The target is ribosomal RNA large subunit methyltransferase H from Bacteroidota, possibly a single domain of it.

Target sequence: MKLRLLAIGKTSGKHYPALMDDYIARISRYNAFEYREMQVATGTKTPEAVQMEKEGQAILKHMAPQERMVLLDAGGASLDSVSFSNYVETLRETGTRQVCFVIGGPYGFSPAVRAAAAESISLSPMTFTHQMVRLIFLEQLYRAFTIINNEPYHHS

Starting binder, a minibinder of 83 residues: QASFFFYDNPEAEKLEDEFEEPMAALYEKHRAKLAEKAPGMSDEELEAFMDEYYEKQRDELMGFMAKYERFFREHGADDDDDQ

This is the structural model for those sequences.
Amino acid sequence: MKLRLLAIGKTSGKHYPALMDDYIARISRYNAFEYREMQVATGTKTPEAVQMEKEGQAILKHMAPQERMVLLDAGGASLDSVSFSNYVETLRETGTRQVCFVIGGPYGFSPAVRAAAAESISLSPMTFTHQMVRLIFLEQLYRAFTIINNEPYHHS
Amino acid sequence: QASFFFYDNPEAEKLEDEFEEPMAALYEKHRAKLAEKAPGMSDEELEAFMDEYYEKQRDELMGFMAKYERFFREHGADDDDDQ
């Protein structure tokens, strides 16, 4: 199984890139993993709906054939760390070859992206800044692998 | 419009800065200790050293999440209406 995280927009902040790279390196020891940022260039006064649609087109074009697209979305199915670990294990056990988790732009996902997604999940009922969402997802994915492998990290 | 983002919230940004600096300091301290001590460590000692760092990093994140949850509860109740 190959896992990816696709995030719309650059990671900002002084230290977030290094902190994210640390989690990415740890995840990569358990499973093939790729992190990708995608910038969708629009004008500074582009309407929200136009930005959302352009981001959606770019997301859909980025997906490989047969890749399972999973949206990270506050309105998605709520999973705690144990439930998320079970979800990841189930993907692997059912022979899913390629999975892309997607963190959208500030306006959310276009209807076309939502229609193409296999599912939407939520790892927290809260909302965060764009860089913090990425770090939290990476920590939660790492934690999921420690649960799957019965390692001390997940013992909170 | 289901997004994980706090759009233009200075208090959310302040809380995230209060998390970012301690986490970065922990990371830099760990890297310095690792560079100094790793050549003299057995495999078991190195594993324990790394596990200690991962637990500290986890604890820092969990502390932030608890603080952020309180912030979200206080502002999410105000922001969940039809503003």
């Amino acid at each position: 199984m190959k896992l990816r995280l696709l995030a719309i927009g650059k990671t900002s902040g002084k230290h977030y890139p290094a902190l994210m790279d640390d989690y990415i390196a740890r995840i990569s020891r358990y499973n093939a993993f790729e992190y990708r940022e995608m910038q969708v260039a629009t004008g500074t006064k582009t309407p929200e709906a136009v930005q959302m649609e352009k981001e959606g087109q770019a997301i859909l074009k980025h997906m490989a054939p047969q890749e399972r697209m999973v949206l990270l979305d506050a309105g998605g199915a709520s999973l705690d760390s144990v439930s998320f670990s079970n979800y990841v294990e189930t993907l692997r056990e059912t022979g899913t070859r390629q999975v892309c988790f997607v963190i959208g732009g500030p306006y959310g996902f276009s209807p076309a992206v939502r229609a193409a997604a296999a599912e939407s999940i939520s790892l927290s009922p809260m909302t965060f800044t764009h860089q913090m969402v990425r770090l939290i997802f990476l920590e939660q994915l790492y934690r999921a692998f420690t649960i799957i492998n019965n390692e001390p990290y997940h013992h909170s | 419009q289901a997004s994980f983002f706090f759009y233009d919230n200075p208090e959310a940004e302040k809380l995230e800065d209060e998390f970012e600096e301690p986490m970065a300091a922990l990371y830099e301290k760990h890297r310095a200790k690792l560079a100094e001590k790793a050549p003299g460590m057995s495999d078991e000692e190195l594993e324990a050293f790394m596990d200690e760092y991962y637990e500290k990093q986890r604890d820092e994140l969990m502390g932030f999440m608890a603080k952020y949850e309180r912030f979200f509860r206080e502002h999410g109740a105000d922001d969940d209406d039809d503003q």

Structures and outcomes alike are computed, not measured: every effect reported here rests on how a structure prediction model scores the interface.

## Step 1: Glu16His and Tyr53His

Two mutations arrive together. Glu16, on the binder's first helix, hydrogen-bonds to the target's Thr129, side chain and backbone, and packs against Thr129 and Met132. Tyr53, on the second helix, hydrogen-bonds to the target's Asp22.

Glu16His with Tyr53His is predicted to yield a binder that, compared to the incumbent, grips the target far less firmly. The starting design stays the incumbent. The model settles on no trustworthy pose, so there are no new contacts to read. One inference is that histidine replaces neither the acid nor the phenol well, but the pair hides which loss matters more.

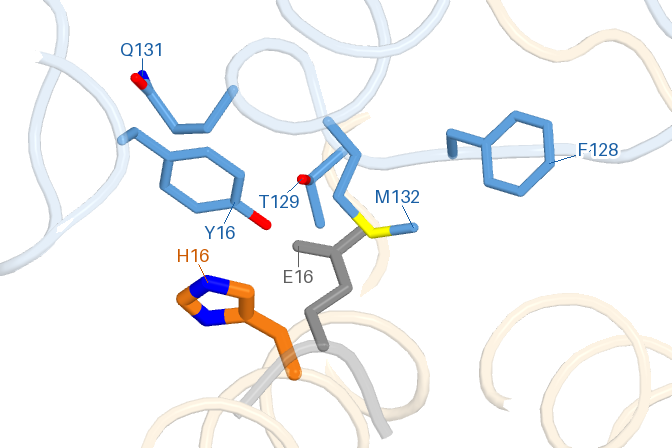
Close-up of Glu16His, with the old side chain in gray, the new one in orange and the target's Tyr16, Phe128, Thr129, Gln131 and Met132 in blue. Dashes in these pictures mark polar contacts in a single prediction; the discussion ignores those that don't recur across predictions.

## Step 2: Ala2Arg

Ala2 sits in the binder's N-terminal loop, at the edge of the interface, with only marginal contact to the target's Asp73, Ala74, Gly75 and Gly108.

Ala2Arg is predicted to render the binder neither more nor less potent at binding the target, and the incumbent stays. Arg2 makes only a glancing contact with the target's Asp73. Opposite charges could attract here, but no salt bridge appears in the model, which probably explains the lack of gain.

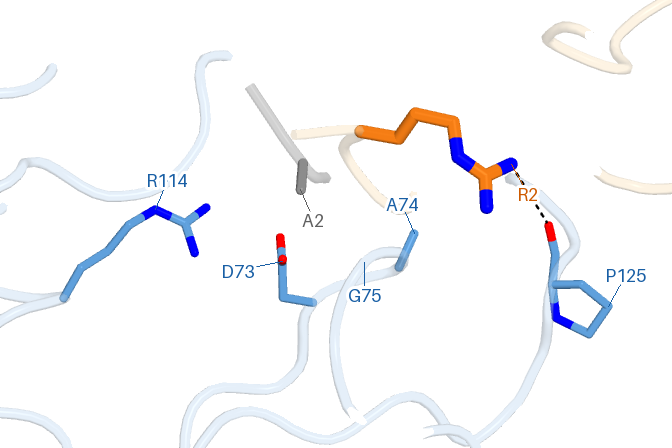
Close-up of Ala2Arg with the target's Asp73, Ala74, Gly75, Arg114 and Pro125.

## Step 3: Leu61Ile

Leu61, on the second helix, packs against the target's Glu139. The mutation keeps the side chain's size and greasiness and changes only its shape, moving the branch next to the backbone.

On this prediction, Leu61Ile would make binding weaker, so the incumbent is kept. No reliable pose comes with it. Since size and polarity hardly change, the likely culprit is shape: the spot seems to suit leucine's branching better than isoleucine's.

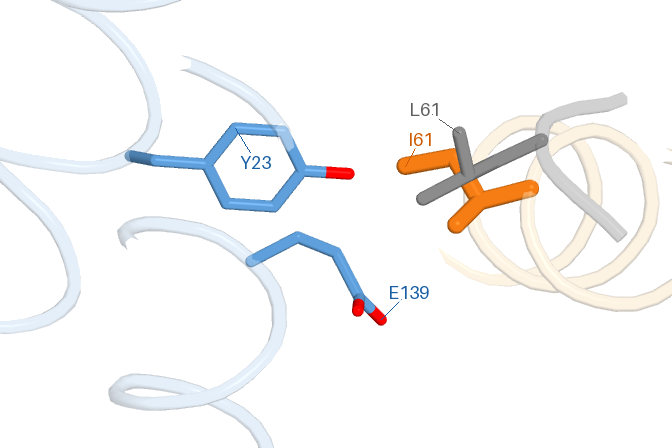
Close-up of Leu61Ile with the target's Tyr23 and Glu139.

## Step 4: Phe19His and Glu20Trp

These neighbors share the first helix. Phe19 packs on the target's Met132 and Leu135. Glu20 packs on the target's His15 and Tyr16, and its side chain hydrogen-bonds to the backbone of Lys14, His15 and Tyr16.

Checked in silico, Phe19His with Glu20Trp looks like a binder downgrade, and neither mutation is carried forward. The model gives no dependable pose. A plausible reading is that both sites lose their matching chemistry, a greasy ring at one and an acid at the other, though the pair cannot apportion the blame.

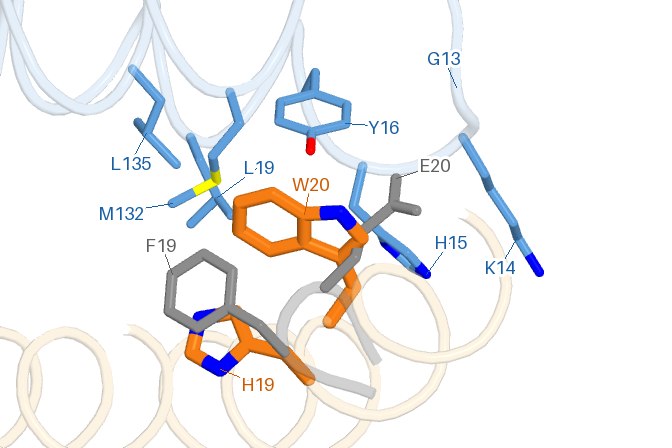
Close-up of Phe19His and Glu20Trp with the target's Gly13, Lys14, His15, Tyr16, Leu19, Met132 and Leu135.

## Step 5: Phe5Met

Phe5, in the N-terminal loop, packs on the target's Gly104, Gly105, Pro106, Thr129 and His130. Its backbone also pairs with the backbone of the target's Phe128.

It would seem from the model that Phe5Met leaves affinity for the target where it was, and the incumbent stands. Met5 still packs on Thr129 and His130 but loses the two glycines and the proline. The backbone hydrogen bond to Phe128 survives, which may be why the smaller contact surface costs so little.

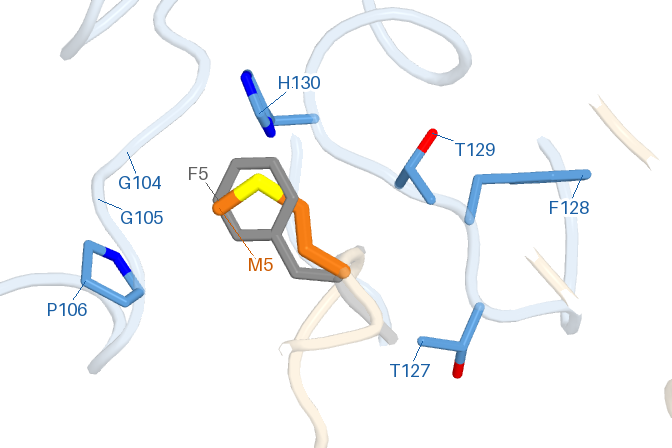
Close-up of Phe5Met with the target's Gly104, Gly105, Pro106, Thr127, Phe128, Thr129 and His130.

## Step 6: Ala24Leu and Phe72His

Ala24, on the first helix, packs against the target's His15. Phe72, far along the second helix, packs on the target's Pro125 and Met126.

Ala24Leu with Phe72His is predicted to yield a binder that, compared to the incumbent, grips the target less firmly. Neither mutation is kept. Again no pose is firm enough to interpret. Leucine may be too bulky beside His15, or histidine too polar beside Pro125 and Met126; the pair does not say which.

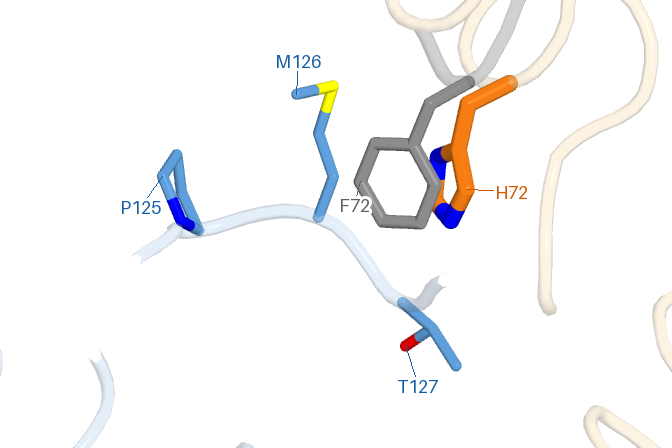
Close-up of Phe72His with the target's Pro125, Met126 and Thr127.

## Step 7: Ala2Val

The edge position returns. Ala2 still has only its marginal contact with the target's Asp73, Ala74, Gly75 and Gly108, and valine adds a little greasy bulk.

Ala2Val is predicted to render the binder neither more nor less potent at binding the target. The incumbent is unchanged. Val2 brushes the target's Tyr107 and Gly108 instead, trading one faint contact for another, which fits the flat result.

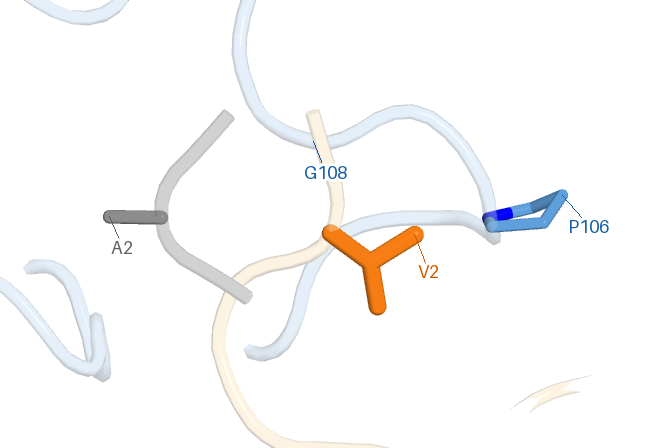
Close-up of Ala2Val, the old binder laid onto the new pose, with the target's Pro106 and Gly108.

## Step 8: Ala2Leu and Glu69Leu

Leucine now goes in at two places. Ala2 is the same loosely held loop residue as before. Glu69, on the second helix, packs on the target's Met126.

On this prediction, Ala2Leu with Glu69Leu would make binding no different, so both stay out of the incumbent. Leu2 packs on the target's Ala74, and Leu69 packs on Met126 just as the glutamate does. The extra greasy contact at position 2 seems too small to register, though a pair could also hide opposing effects.

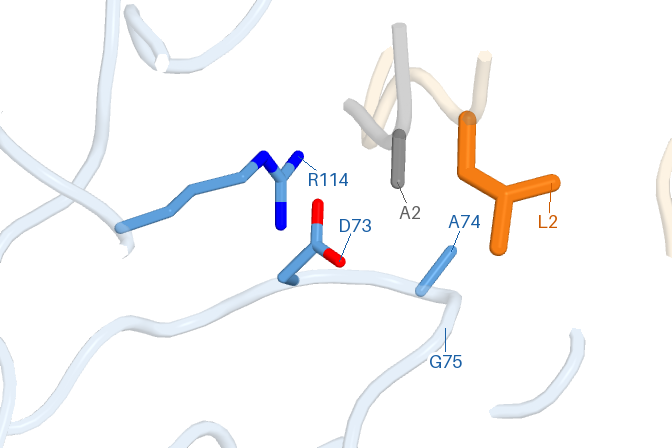
Close-up of Ala2Leu with the target's Asp73, Ala74, Gly75 and Arg114.

## Step 9: Ala24Gly

Ala24 packs on the target's His15 from the first helix. Glycine removes the side chain altogether, and in general it also makes a helix more flexible.

Checked in silico, Ala24Gly looks like a binder upgrade, and it becomes part of the new incumbent. Gly24 only grazes the target's His15 and Leu19, while the binder's Tyr27 now packs on the target's Ala18. The likely reason is room: with less bulk at position 24, the helix can sit more comfortably against the target.

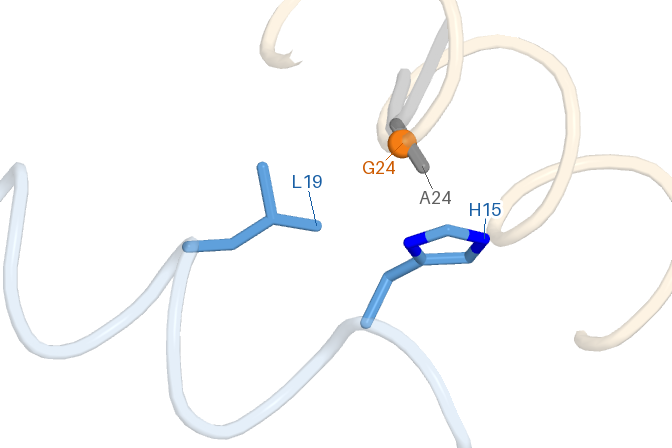
Close-up of Ala24Gly with the target's His15 and Leu19.

## Step 10: Phe4Tyr

Phe4, in the N-terminal loop, packs on the target's Leu72, Asp73, Ala74 and Val133, and its backbone pairs with that of the target's Phe128. The mutation keeps the ring and adds a hydroxyl.

It would seem from the model that Phe4Tyr leaves affinity for the target higher. The incumbent now carries Ala24Gly and Phe4Tyr. Tyr4 keeps all four packing partners, and its side chain gains a hydrogen bond to the backbone of the target's Leu123. The backbone pairing with Phe128 is absent from this pose. The added polar contact, with the ring's packing intact, probably accounts for the gain.

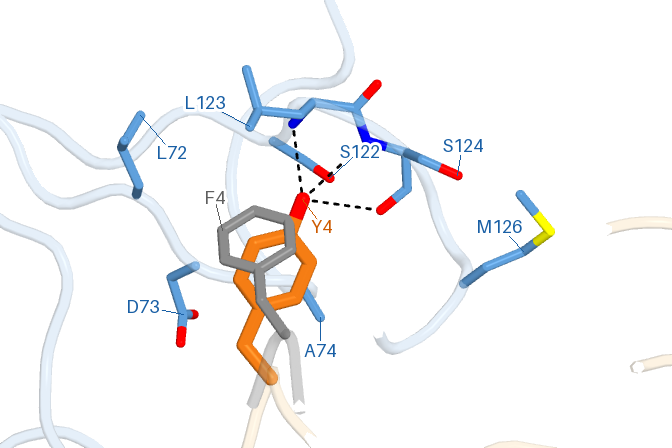
Close-up of Phe4Tyr with the target's Leu72, Asp73, Ala74, Ser122, Leu123, Ser124 and Met126.

## Step 11: Asp51Arg

Asp51, on the second helix, forms a salt bridge with the target's Arg26. Arginine reverses its charge.

Asp51Arg is predicted to yield a binder that, compared to the incumbent, grips the target just as firmly, and the incumbent stays. Arg51 merely grazes the target's Pro152. Elsewhere, the binder's Glu16 gains contact with the target's Tyr16 and Arg58 a hydrogen bond to Ser156, while Glu20 no longer packs on Lys14. The lost salt bridge seems to have been worth little, or these shifts offset it.

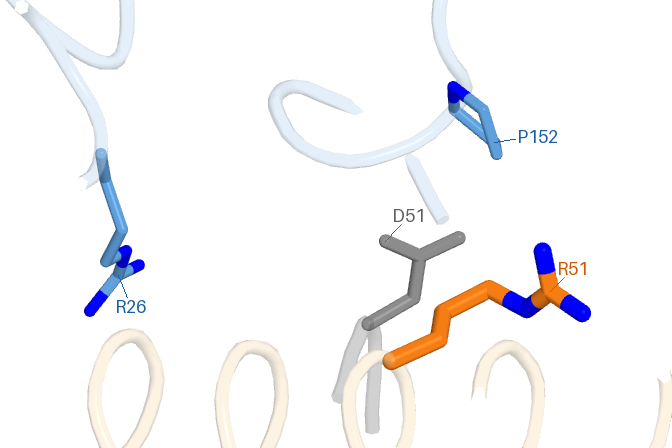
Close-up of Asp51Arg with the target's Arg26 and Pro152.

## Step 12: Leu61Asn and Met65Trp

Both residues lie on the second helix, one turn apart. Leu61 packs on the target's Glu139, and Met65 on the target's Phe128 and Ile136.

Leu61Asn with Met65Trp is predicted to render the binder much less potent at binding the target, so the incumbent holds. Yet the contacts look richer: Asn61 hydrogen-bonds to Glu139, Trp65 adds the target's Ser124 and Met126 to its partners, and the binder's Phe6 packs on Phe128. These contacts do not explain so large a loss, and the pair leaves its source open.

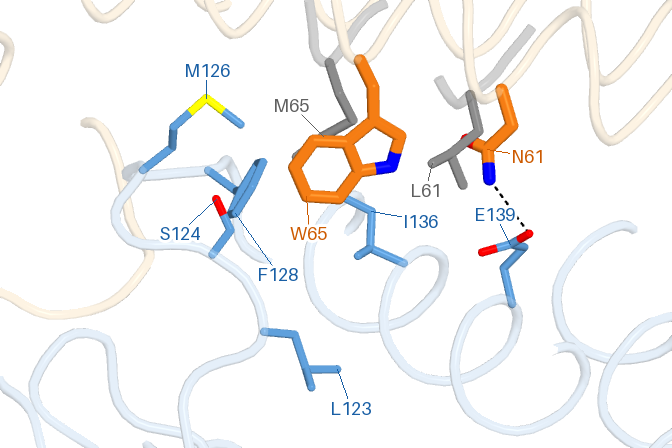
Close-up of Leu61Asn and Met65Trp with the target's Leu123, Ser124, Met126, Phe128, Ile136 and Glu139.

## Step 13: Tyr4Gln and Glu21Lys

Tyr4 holds the contacts described in step 10: packing on the target's Leu72, Asp73, Ala74 and Val133, and a hydrogen bond to the backbone of Leu123. Glu21, on the first helix, sits loosely near the target's Lys14 and His15.

On this prediction, Tyr4Gln with Glu21Lys would make binding much weaker, and the incumbent is kept. Neither new residue holds a lasting contact with the target. Glutamine has no ring to fill the space tyrosine occupies, the likelier source of the loss, though Glu21Lys cannot be cleared.

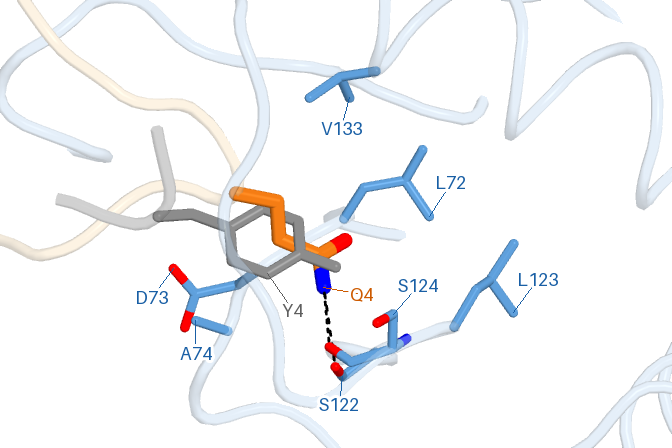
Close-up of Tyr4Gln with the target's Leu72, Asp73, Ala74, Ser122, Leu123, Ser124 and Val133.

## Step 14: Asp51Leu

Asp51, with its salt bridge to the target's Arg26, is replaced again, this time by a greasy side chain with no charge.

Checked in silico, Asp51Leu looks like a wash, and the incumbent remains. Leu51 packs on the target's Pro152. As with arginine here, losing the salt bridge carries no visible penalty, which suggests that this charge pair contributes little.

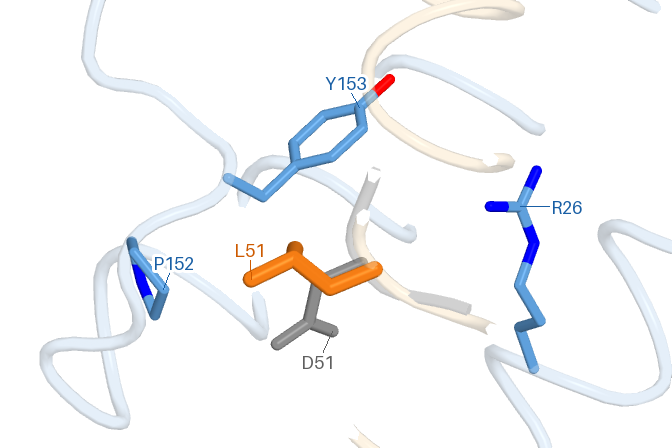
Close-up of Asp51Leu with the target's Arg26, Pro152 and Tyr153.

## Step 15: Phe64Asp

Phe64, on the second helix, packs its ring against the target's Met132. Aspartate is smaller and negatively charged.

It would seem from the model that Phe64Asp leaves affinity for the target far lower, and the incumbent stands. No pose can be trusted for the variant. This is a single mutation, so the predicted loss belongs to it alone. The probable reason is that a charged group is a poor substitute for a greasy ring beside methionine.

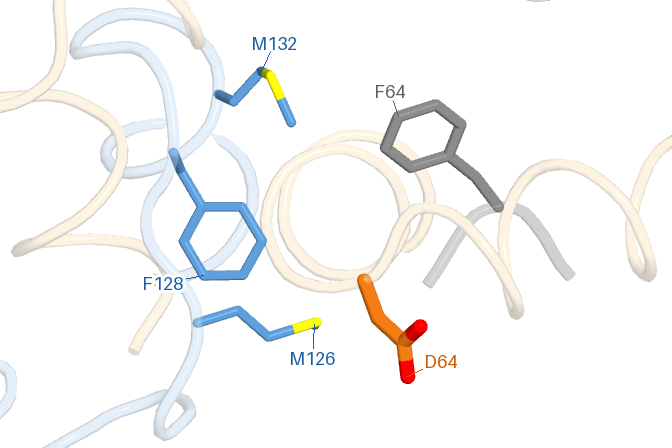
Close-up of Phe64Asp, the variant laid onto the earlier design's pose, with the target's Met126, Phe128 and Met132.

## Step 16: Tyr7Asp and Met23Leu

Tyr7, at the end of the N-terminal loop, packs on the target's Pro106. Met23, on the first helix, packs on the target's Leu19 and Leu135.

Tyr7Asp with Met23Leu is predicted to yield a binder that, compared to the incumbent, grips the target more firmly. Both join Ala24Gly and Phe4Tyr in the new incumbent. Asp7 packs on the target's Thr129, and its side chain hydrogen-bonds to the backbone of His130; Leu23 keeps Leu19 only. The binder's Phe6 and Glu21 gain contacts with Phe128 and His15, while Arg58 and Tyr68 lose some. The new polar contact at position 7 may help, but the two mutations are never separated.

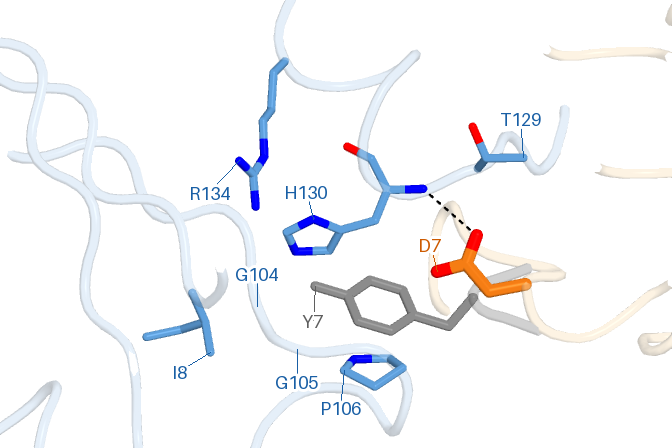
Close-up of Tyr7Asp with the target's Ile8, Gly104, Gly105, Pro106, Thr129, His130 and Arg134.

## Step 17: Glu55Pro

Glu55, in the second helix, forms a salt bridge with the target's Arg143. Proline removes the charge and, as a rule, disrupts a helix when placed inside one.

Glu55Pro is predicted to render the binder less potent at binding the target, so the incumbent stays. Pro55 only skims the target's Ser156. Nearby, Gln57 gains contacts with the target's Tyr23 and Arg26, but Tyr54 loses its own with Asp22 and Tyr23. Loss of the salt bridge, helix disruption or both could be responsible.

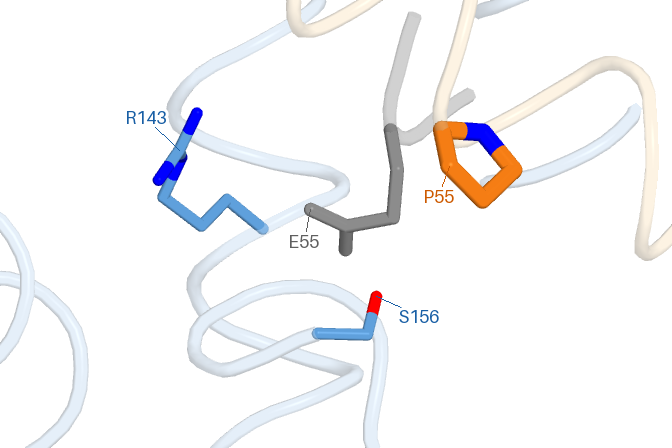
Close-up of Glu55Pro with the target's Arg143 and Ser156.

## Step 18: Gln57Phe

Gln57, on the second helix, has only slight contact with the target's Leu19 and Tyr23 in the incumbent. Phenylalanine offers a large greasy ring.

On this prediction, Gln57Phe would make binding no different, and the incumbent is unchanged. Phe57 packs on the target's Leu19, Tyr23, Leu135 and Glu139. Meanwhile the binder's Phe5, Leu23 and Tyr27 lose contacts with Ile103, Leu19 and Ala18 respectively. Gains in one place and losses in others plausibly cancel.

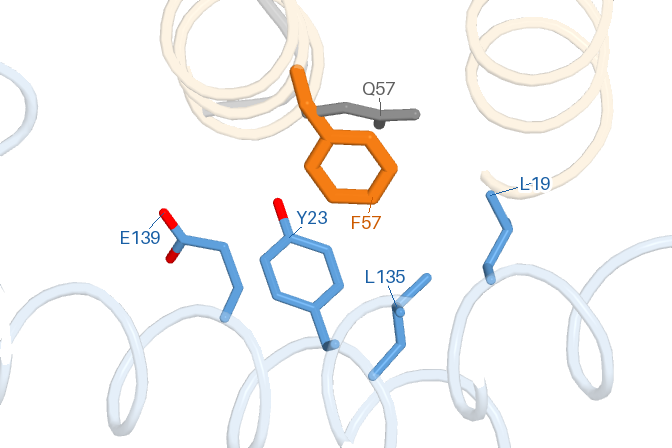
Close-up of Gln57Phe with the target's Leu19, Tyr23, Leu135 and Glu139.

## Step 19: Glu20Asp

Glu20, on the first helix, packs on the target's Gly13, His15 and Tyr16, and its side chain hydrogen-bonds to the backbone of Lys14, His15 and Tyr16. Aspartate keeps the charge but is one carbon shorter.

Checked in silico, Glu20Asp looks like a severe binder downgrade, and the incumbent keeps its glutamate. The variant has no pose worth reading. With the charge unchanged, reach is the likely problem: the shorter acid may not get to the same backbone groups.

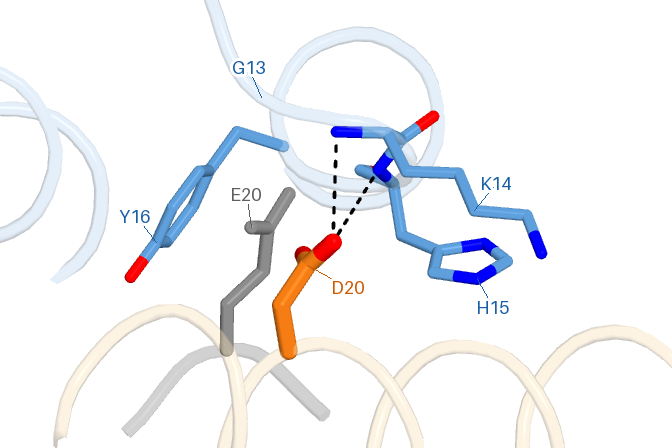
Close-up of Glu20Asp with the target's Gly13, Lys14, His15 and Tyr16.

## The final design

The best design is the incumbent from step 16, carrying Phe4Tyr, Tyr7Asp, Met23Leu and Ala24Gly. It is predicted to bind far better than the starting design, and its modelled interface is confident.

Final binder sequence: QASYFFDDNPEAEKLEDEFEEPLGALYEKHRAKLAEKAPGMSDEELEAFMDEYYEKQRDELMGFMAKYERFFREHGADDDDDQ

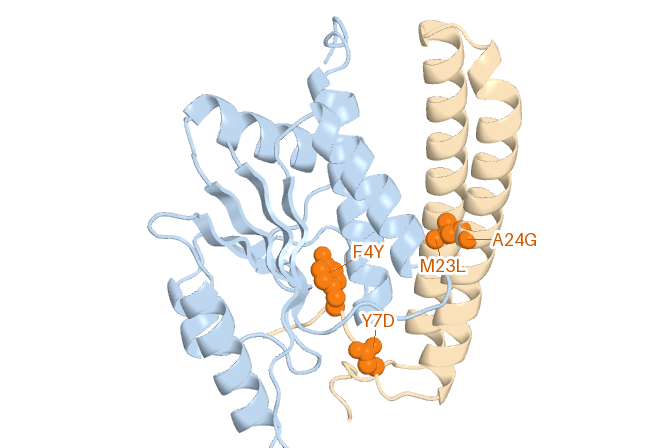
The whole final complex, with the target in pale blue, the binder in pale orange and the side chains that differ from the start as orange spheres.

## What this target wants from a binder

The predictions favor an N-terminal loop that lies along the target's Phe128, with backbone pairing from binder residues 4, 5 and 6. Position 4 wants an aromatic ring against Leu72, Asp73, Ala74 and Val133, and tyrosine, which can add a hydrogen bond, does better than phenylalanine. Position 5 tolerates methionine as well as phenylalanine. Aspartate at 7 belongs to a favorable pair, so its own share is unproven.

On the first helix, position 20 wants glutamate, whose length as well as charge seems to matter for reaching the backbone of Lys14, His15 and Tyr16. Position 24 favors glycine over alanine; leucine there appears only in a losing pair. Glu16 and Phe19 make good contacts and were replaced only in losing pairs, so keeping them is prudent rather than proven.

On the second helix, position 64 wants a greasy ring beside Met132, and position 61 prefers leucine to isoleucine. Glu55 pairs with Arg143 and is best kept, with proline avoided there.

Other positions are forgiving. Arginine and valine at 2 change nothing, nor does leucine there alongside Glu69Leu. Position 51 does not need its salt bridge, and a large ring at 57 brings no net gain.

The main things to avoid are charge in the greasy patch around Met132, a shortened acid at 20 and a disrupted second helix. More contacts alone are no guarantee either: the pair at 61 and 65 adds several and is still predicted to bind far worse.